Q: The target is a DUF1491 family protein from Hyphomicrobiales, with this sequence: MRLTSDFWCSAFMRQIRAEGGFAYLTRRGSQEAGAIFILFRRNDGFIDLYAPAPQSAYQGDQNYDDRQFMSVLLSSKEDVVVDKLEKELRFDPDLWLVEVENYNSNTLPHFVHVLNLE

The starting nanobody, numbered sequentially along its chain, is: QVKLQESGGGLVQPGGSLRLSCASSVPISRFYDIGWYRQAPGKQRELVAGIVFPRLKKYADSVKGRFTISRDDAKNTVFLQMNSLTTEDTAVYYCNAKDQKGRIEYDYWGQGTQVTVSS

A: All structures and binding effects discussed here come from computer prediction, not from laboratory measurement.

Q: Is predicted binding preserved, improved or reduced following L56P in the nanobody's CDR2?

A: Greatly reduced. Leu56 nestles between the target's Leu39, on a strand, and Glu78 and Val82, on a helix. With proline, the model cannot place the binder reliably. Proline's short ring probably fails to fill this spot and may distort the loop. The starting sequence remains the working design.

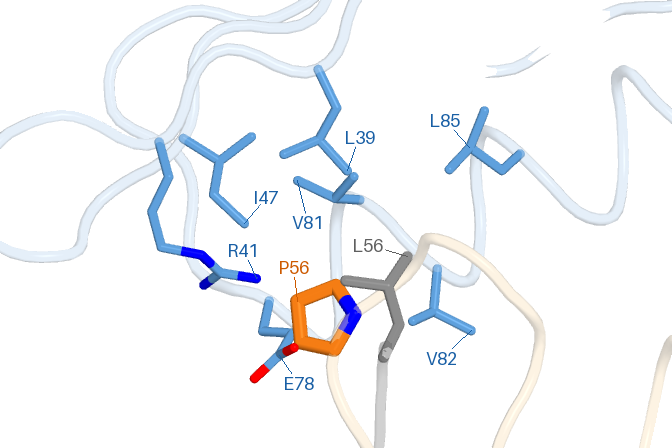
L56P laid onto the earlier pose near the target's Leu39, Glu78 and Val82, with the old side chain gray, the new one orange and target residues blue. Here and below, any dashes link polar atoms that lie close in one sampled model; some don't hold up in repeat predictions, and the text doesn't count them.

Q: If V52Y were made in CDR2, would predicted binding suffer?

A: No, it would improve. Tyrosine keeps valine's contact with the target's Val82, and its broad ring may cover that helix surface better. The binder's Pro54, Leu56 and Lys58 gain contacts, and its Asp33 is no longer close to the like-charged target Glu86, though Tyr32 and Phe53 lose some packing. V52Y enters the working design.

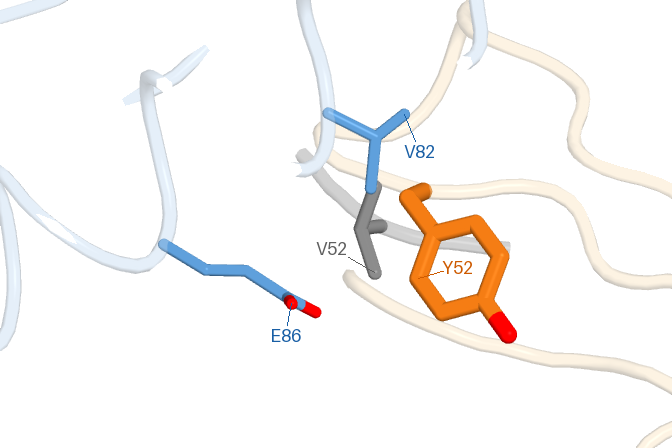
V52Y beside the target's Val82 and Glu86.

Q: Does P54R, also in CDR2, improve the modelled fit with the target?

A: Yes, predicted binding improves. Arginine rests against the target's Thr26, as proline did, so the contacts do not explain the gain. A freer backbone or an added positive charge near this largely acidic site might help. P54R is carried forward.

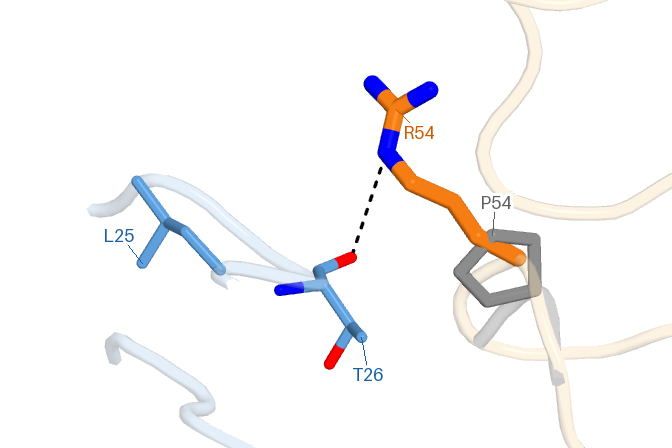
P54R next to the target's Leu25 and Thr26.

Q: Is the R103K variant, altered in CDR3, expected to hold the target more tightly?

A: Seemingly not; its predicted grip stays similar. Arg103 forms a salt bridge with the target's Asp94, whereas lysine keeps the positive charge but leans on neighboring Pro93. The exchange appears about even, and the working design keeps arginine.

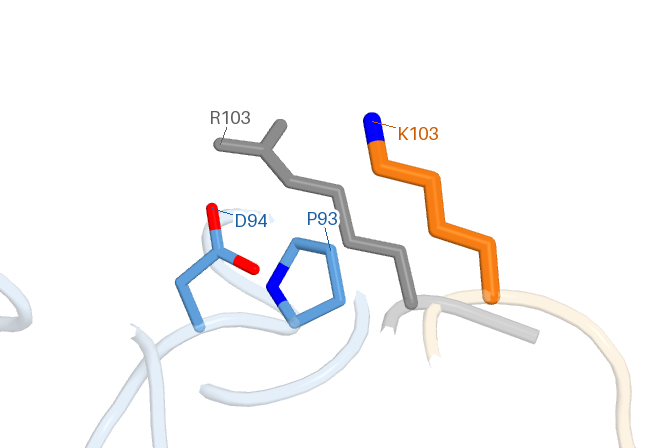
R103K with the target's Pro93 and Asp94.

Q: Give a predicted verdict on L56M: tighter, looser or the same binding?

A: Looser. Methionine retains leucine's partners and also reaches the target's Val81, while the binder's Arg55 loses touch with target Thr26. Being nonpolar is evidently not enough, and the longer, more flexible chain may fit less neatly. Leu56 stays.

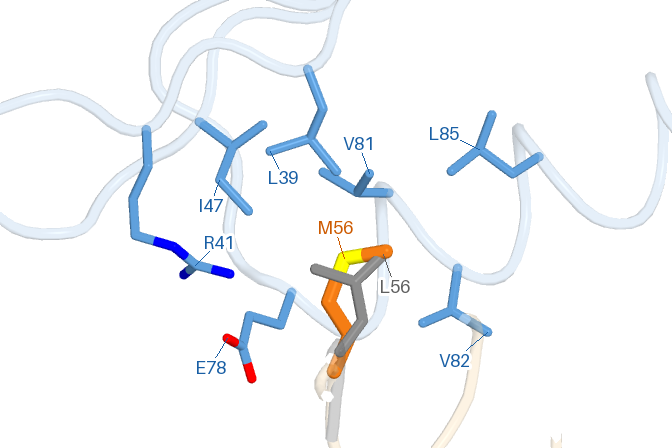
L56M among the target's Leu39, Glu78, Val81 and Val82.

Q: Is modelled binding preserved, improved or reduced following Y32R/L56F/K58R?

A: Sharply reduced, with no dependable binding position. In the working design, Tyr32 of CDR1 touches the target's Arg27, Leu56 fills its niche, and Lys58 pairs with target Asp83. Arginine at 32 could repel Arg27, and phenylalanine could crowd the niche, but the effects cannot be separated. None is kept.

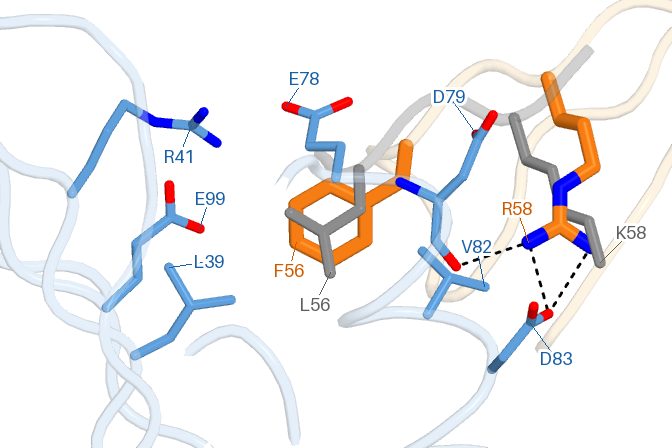
L56F and K58R near the target's Leu39, Glu78, Val82 and Asp83.

Q: If L56R were made, would binding be expected to suffer?

A: Yes, severely. Leucine's contacts give way to a complex the model cannot settle on. Although the target's Glu78 is nearby, a long charged side chain probably sits badly against its nonpolar Leu39 and Val82. The working design is unchanged.

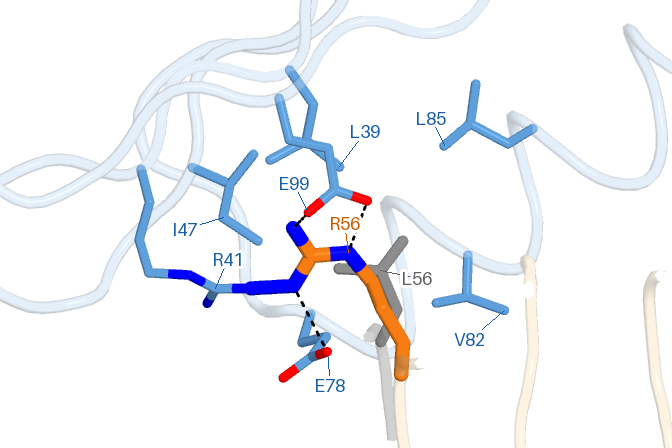
L56R with the target's Leu39, Arg41, Glu78 and Val82.

Q: Does K57R/D107E improve predicted complementarity at the interface?

A: Yes, modelled binding improves. In CDR2, Arg57 keeps lysine's backbone hydrogen bond to the target's Glu78 and adds a salt bridge to it. Position 107, in CDR3, has no lasting contact before or after. The salt bridge is a plausible cause, though neither substitution is tested alone. Both join the working design.

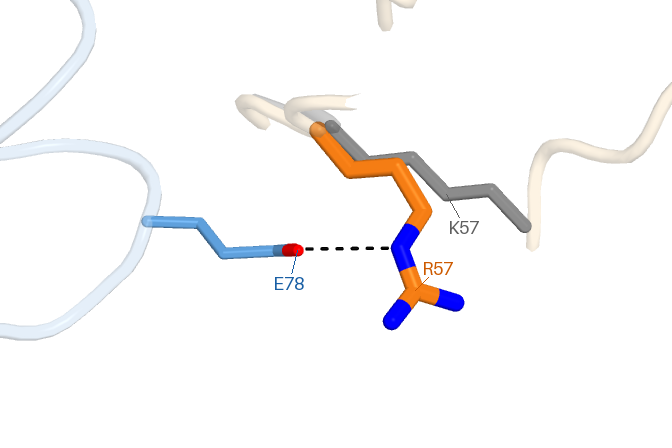
K57R beside the target's Glu78.

Q: Is the CDR3 variant Q100M/R103Y predicted to grip the target more tightly?

A: Seemingly not; the modelled grip loosens. Gln100 hydrogen-bonds to the target's Arg27, and Arg103 pairs with target Asp94. Neither replacement finds a stable partner, so polar links are given up with nothing in return. The pair is dropped.

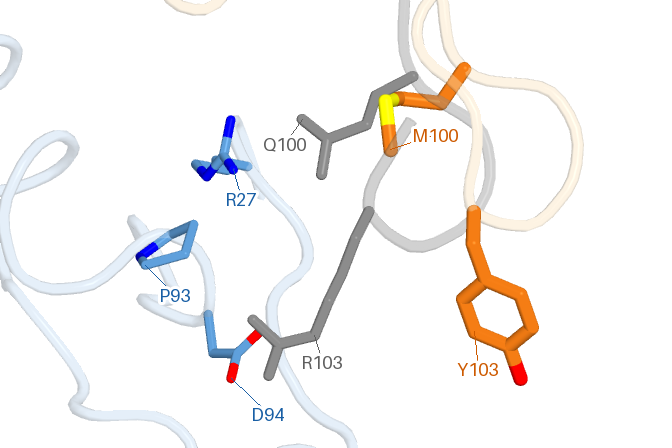
Q100M and R103Y near the target's Arg27, Pro93 and Asp94.

Q: What is the predicted verdict on R103Y alone: tighter, looser or the same?

A: Looser. The salt bridge goes, and tyrosine only grazes the target's Ser30 and Asp94. Lysine made up for that loss by resting on target Pro93, which suggests that this position needs a firm contact of some kind. Arg103 remains.

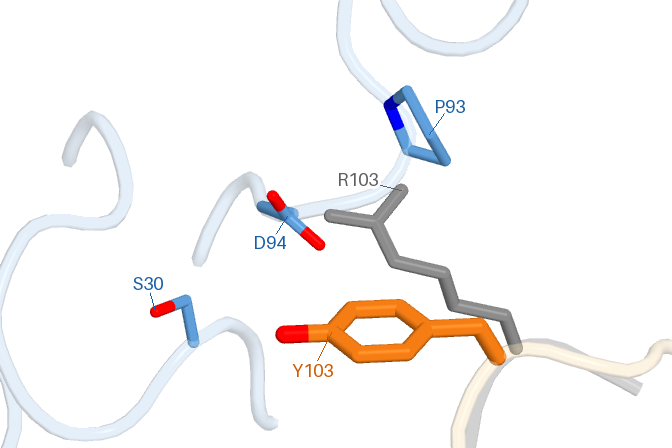
R103Y with the target's Ser30, Pro93 and Asp94.

Q: Is computed binding preserved, improved or reduced following K98R/Q100M/K101R in CDR3?

A: Reduced. Positions 98 and 101 have no steady hold on the target with either side chain. Methionine at 100 merely brushes the target's Arg27, where glutamine made a hydrogen bond. That loss may matter, but it is not isolated here. The working design stands.

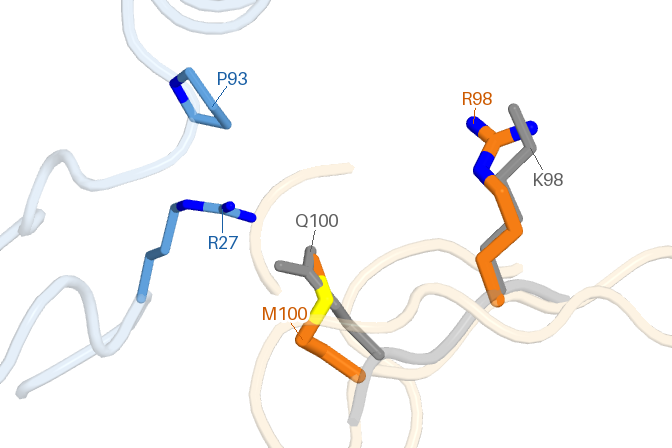
Q100M and K98R near the target's Arg27 and Pro93.

Q: If D33A/I34V/R103Y were made, would predicted binding suffer?

A: No, it would improve. Positions 33 and 34, in CDR1, make no steady contact before or after, yet the interface rearranges. Tyr103 gives up arginine's salt bridge and now lies against the target's Pro93. The binder's Tyr32 hydrogen-bonds to target Glu86 and meets Leu89, and its Tyr52 also reaches Glu86, while Phe53, Arg54 and Leu56 shed some contacts.

Since R103Y alone scores as a loss, the gain seems to depend on one or both CDR1 substitutions. Removing Asp33's negative charge may ease the approach to Glu86. All three enter the working design.

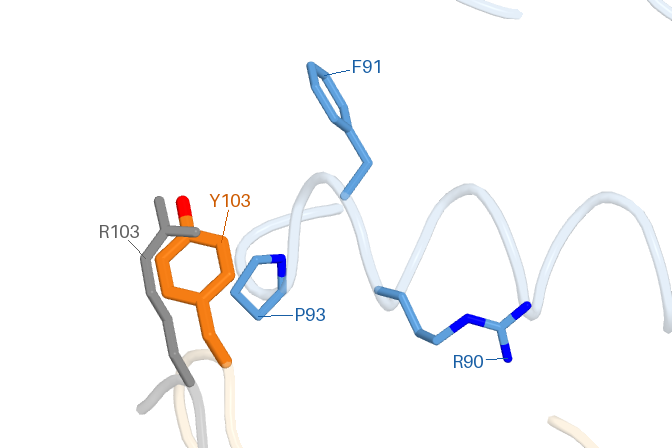
R103Y near the target's Arg90, Phe91 and Pro93, with the old binder laid onto the new pose.

Q: Does Y32W/L56P improve the modelled fit?

A: No, predicted binding worsens greatly. Trp32 still lies against the target's Glu86 and Leu89 but lacks tyrosine's hydrogen bond. Pro56 only skims the niche that leucine filled. Proline was already very damaging alone, so tryptophan's share is unclear. Neither is kept.

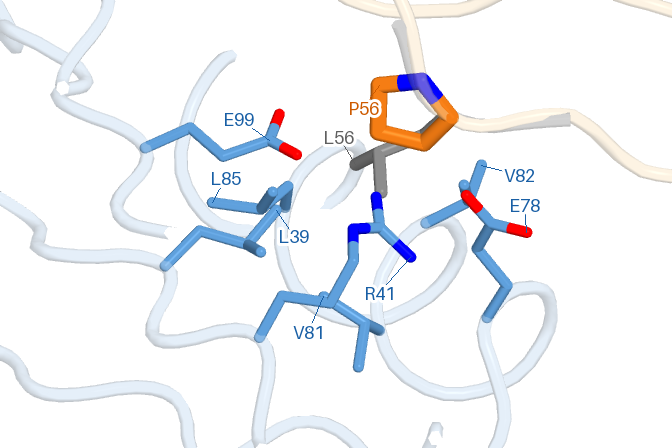
L56P near the target's Leu39, Arg41, Glu78, Val82 and Glu99.

Q: Is the L56K variant expected to hold on more tightly?

A: Seemingly not; its predicted grip loosens drastically, and no reliable pose emerges. As with arginine, the likely problem is a long, charged chain where leucine covered the target's Leu39 and Val82. Leu56 stays.

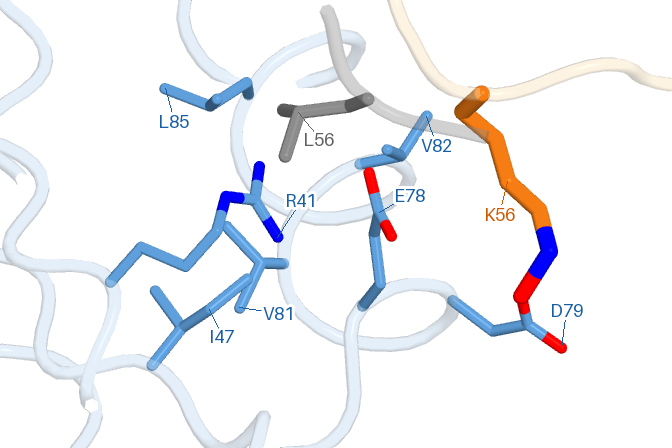
L56K among the target's Arg41, Ile47, Glu78 and Val82.

Q: Give a predicted verdict on G102S in CDR3: tighter, looser or the same?

A: About the same. Glycine and serine both make only glancing contact with the target's Pro93, so a small side chain here probably has little to gain or disturb. The binder's Arg57 regains its backbone hydrogen bond to target Glu78, without clear benefit. Gly102 is retained.

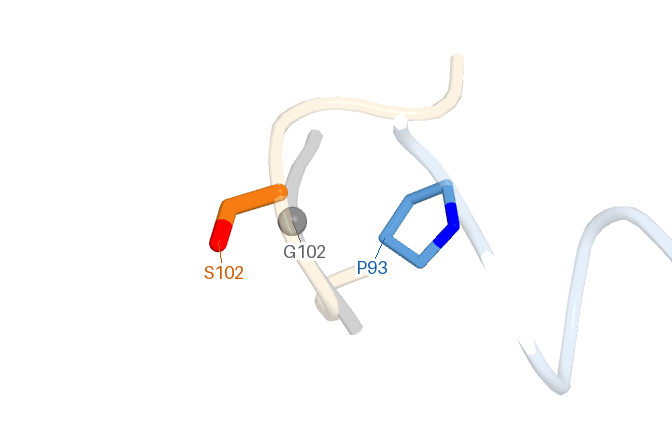
G102S beside the target's Pro93.

Q: Is predicted binding preserved, improved or reduced following Q100M alone?

A: Preserved. In the current working design, Gln100 rests on the target's Leu89 instead of bonding to Arg27, and methionine does likewise. The substitution may be harmless now because there is no hydrogen bond to lose. It is not adopted.

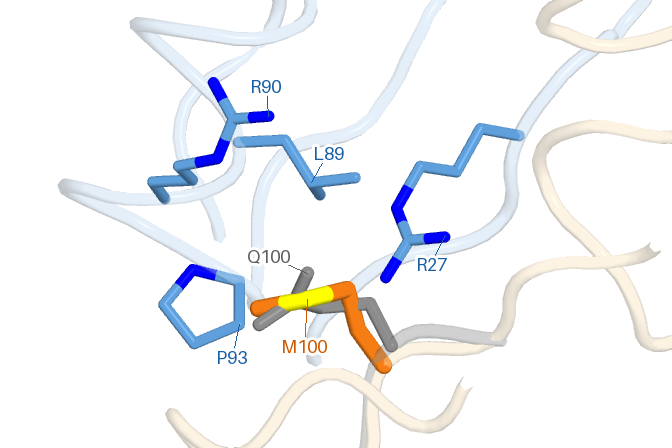
Q100M with the target's Arg27, Leu89, Arg90 and Pro93.

Q: If L56H/K58Y were made, would modelled binding suffer?

A: Yes, heavily. His56 hydrogen-bonds to the target's Glu78 and Glu99 but abandons Leu39. Tyr58 loses lysine's contact with target Asp79 and its salt bridge to Asp83, and the binder's Tyr32 loses its hydrogen bond. The new polar links apparently cannot repay these losses, and both substitutions are discarded.

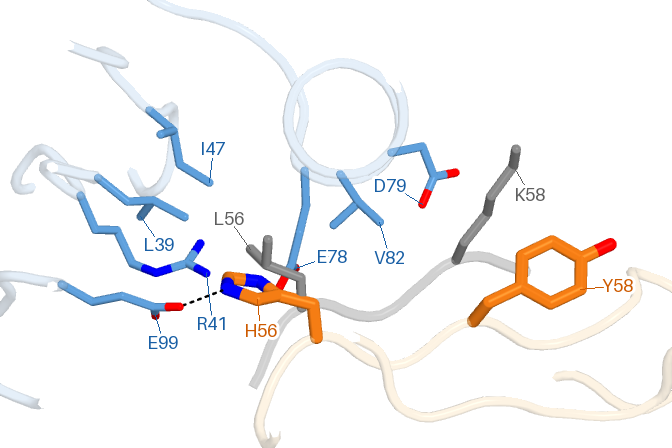
L56H and K58Y near the target's Leu39, Glu78, Asp79 and Glu99.

Q: Does Y32L/Y52D/K58P improve predicted complementarity?

A: No, modelled binding worsens drastically, leaving no trustworthy pose. The substitutions remove the tyrosines that meet the target's Glu86 and the lysine paired with its Asp83. Aspartate also brings negative charge toward an acidic helix. Any of these could contribute, and none is kept.

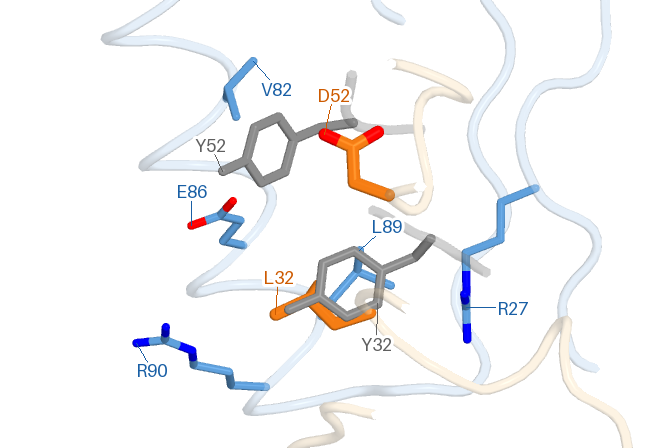
Y32L and Y52D near the target's Val82, Glu86 and Leu89.

Q: Which design is best overall?

A: The one carrying D33A/I34V/V52Y/P54R/K57R/R103Y/D107E. It is predicted to bind far better than the start, with a confidently modelled interface.

Its sequence is: QVKLQESGGGLVQPGGSLRLSCASSVPISRFYAVGWYRQAPGKQRELVAGIYFRRLRKYADSVKGRFTISRDDAKNTVFLQMNSLTTEDTAVYYCNAKDQKGYIEYEYWGQGTQVTVSS

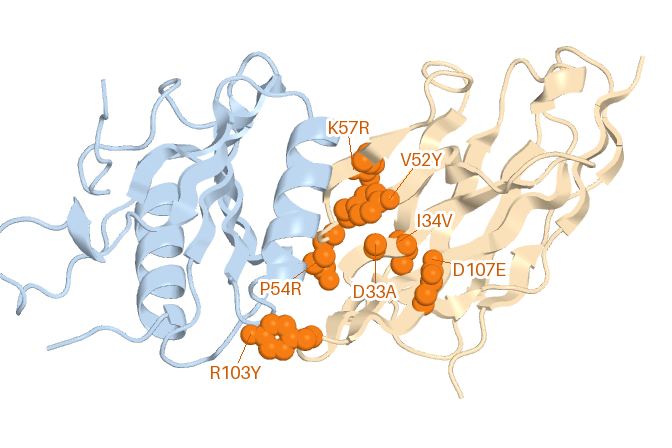
The whole final complex, with the target pale blue, the binder pale orange and side chains that differ from the start as orange spheres.

Q: What does this target want from a binder?

A: The predictions favor a CDR2 with a nonpolar center and positive charges around it. Leu56 suits the niche formed by the target's Leu39, Glu78 and Val82, and every variant replacing it fares worse. The binder's Phe53, never varied, covers target Arg27, Leu85, Leu89 and Leu97, while Tyr52 lies over Val82 and Glu86.

Around that center, the binder's Arg55 pairs with target Glu99 and Glu101, Lys58 pairs with Asp83, and arginine is preferred to proline at 54. Arginine at 57 may help too, though its salt bridge does not persist in the final model. In CDR1, Tyr32 offers a ring for target Leu89 and a hydrogen bond for Glu86. CDR3 is more tolerant and depends on context: Tyr103 settles on target Pro93 only alongside D33A/I34V.

The predictions argue against proline, charge or extra length at 56. More tentatively, they disfavor acidic side chains facing the target's acidic helix, and giving up a hydrogen bond or salt bridge without a firm contact in its place.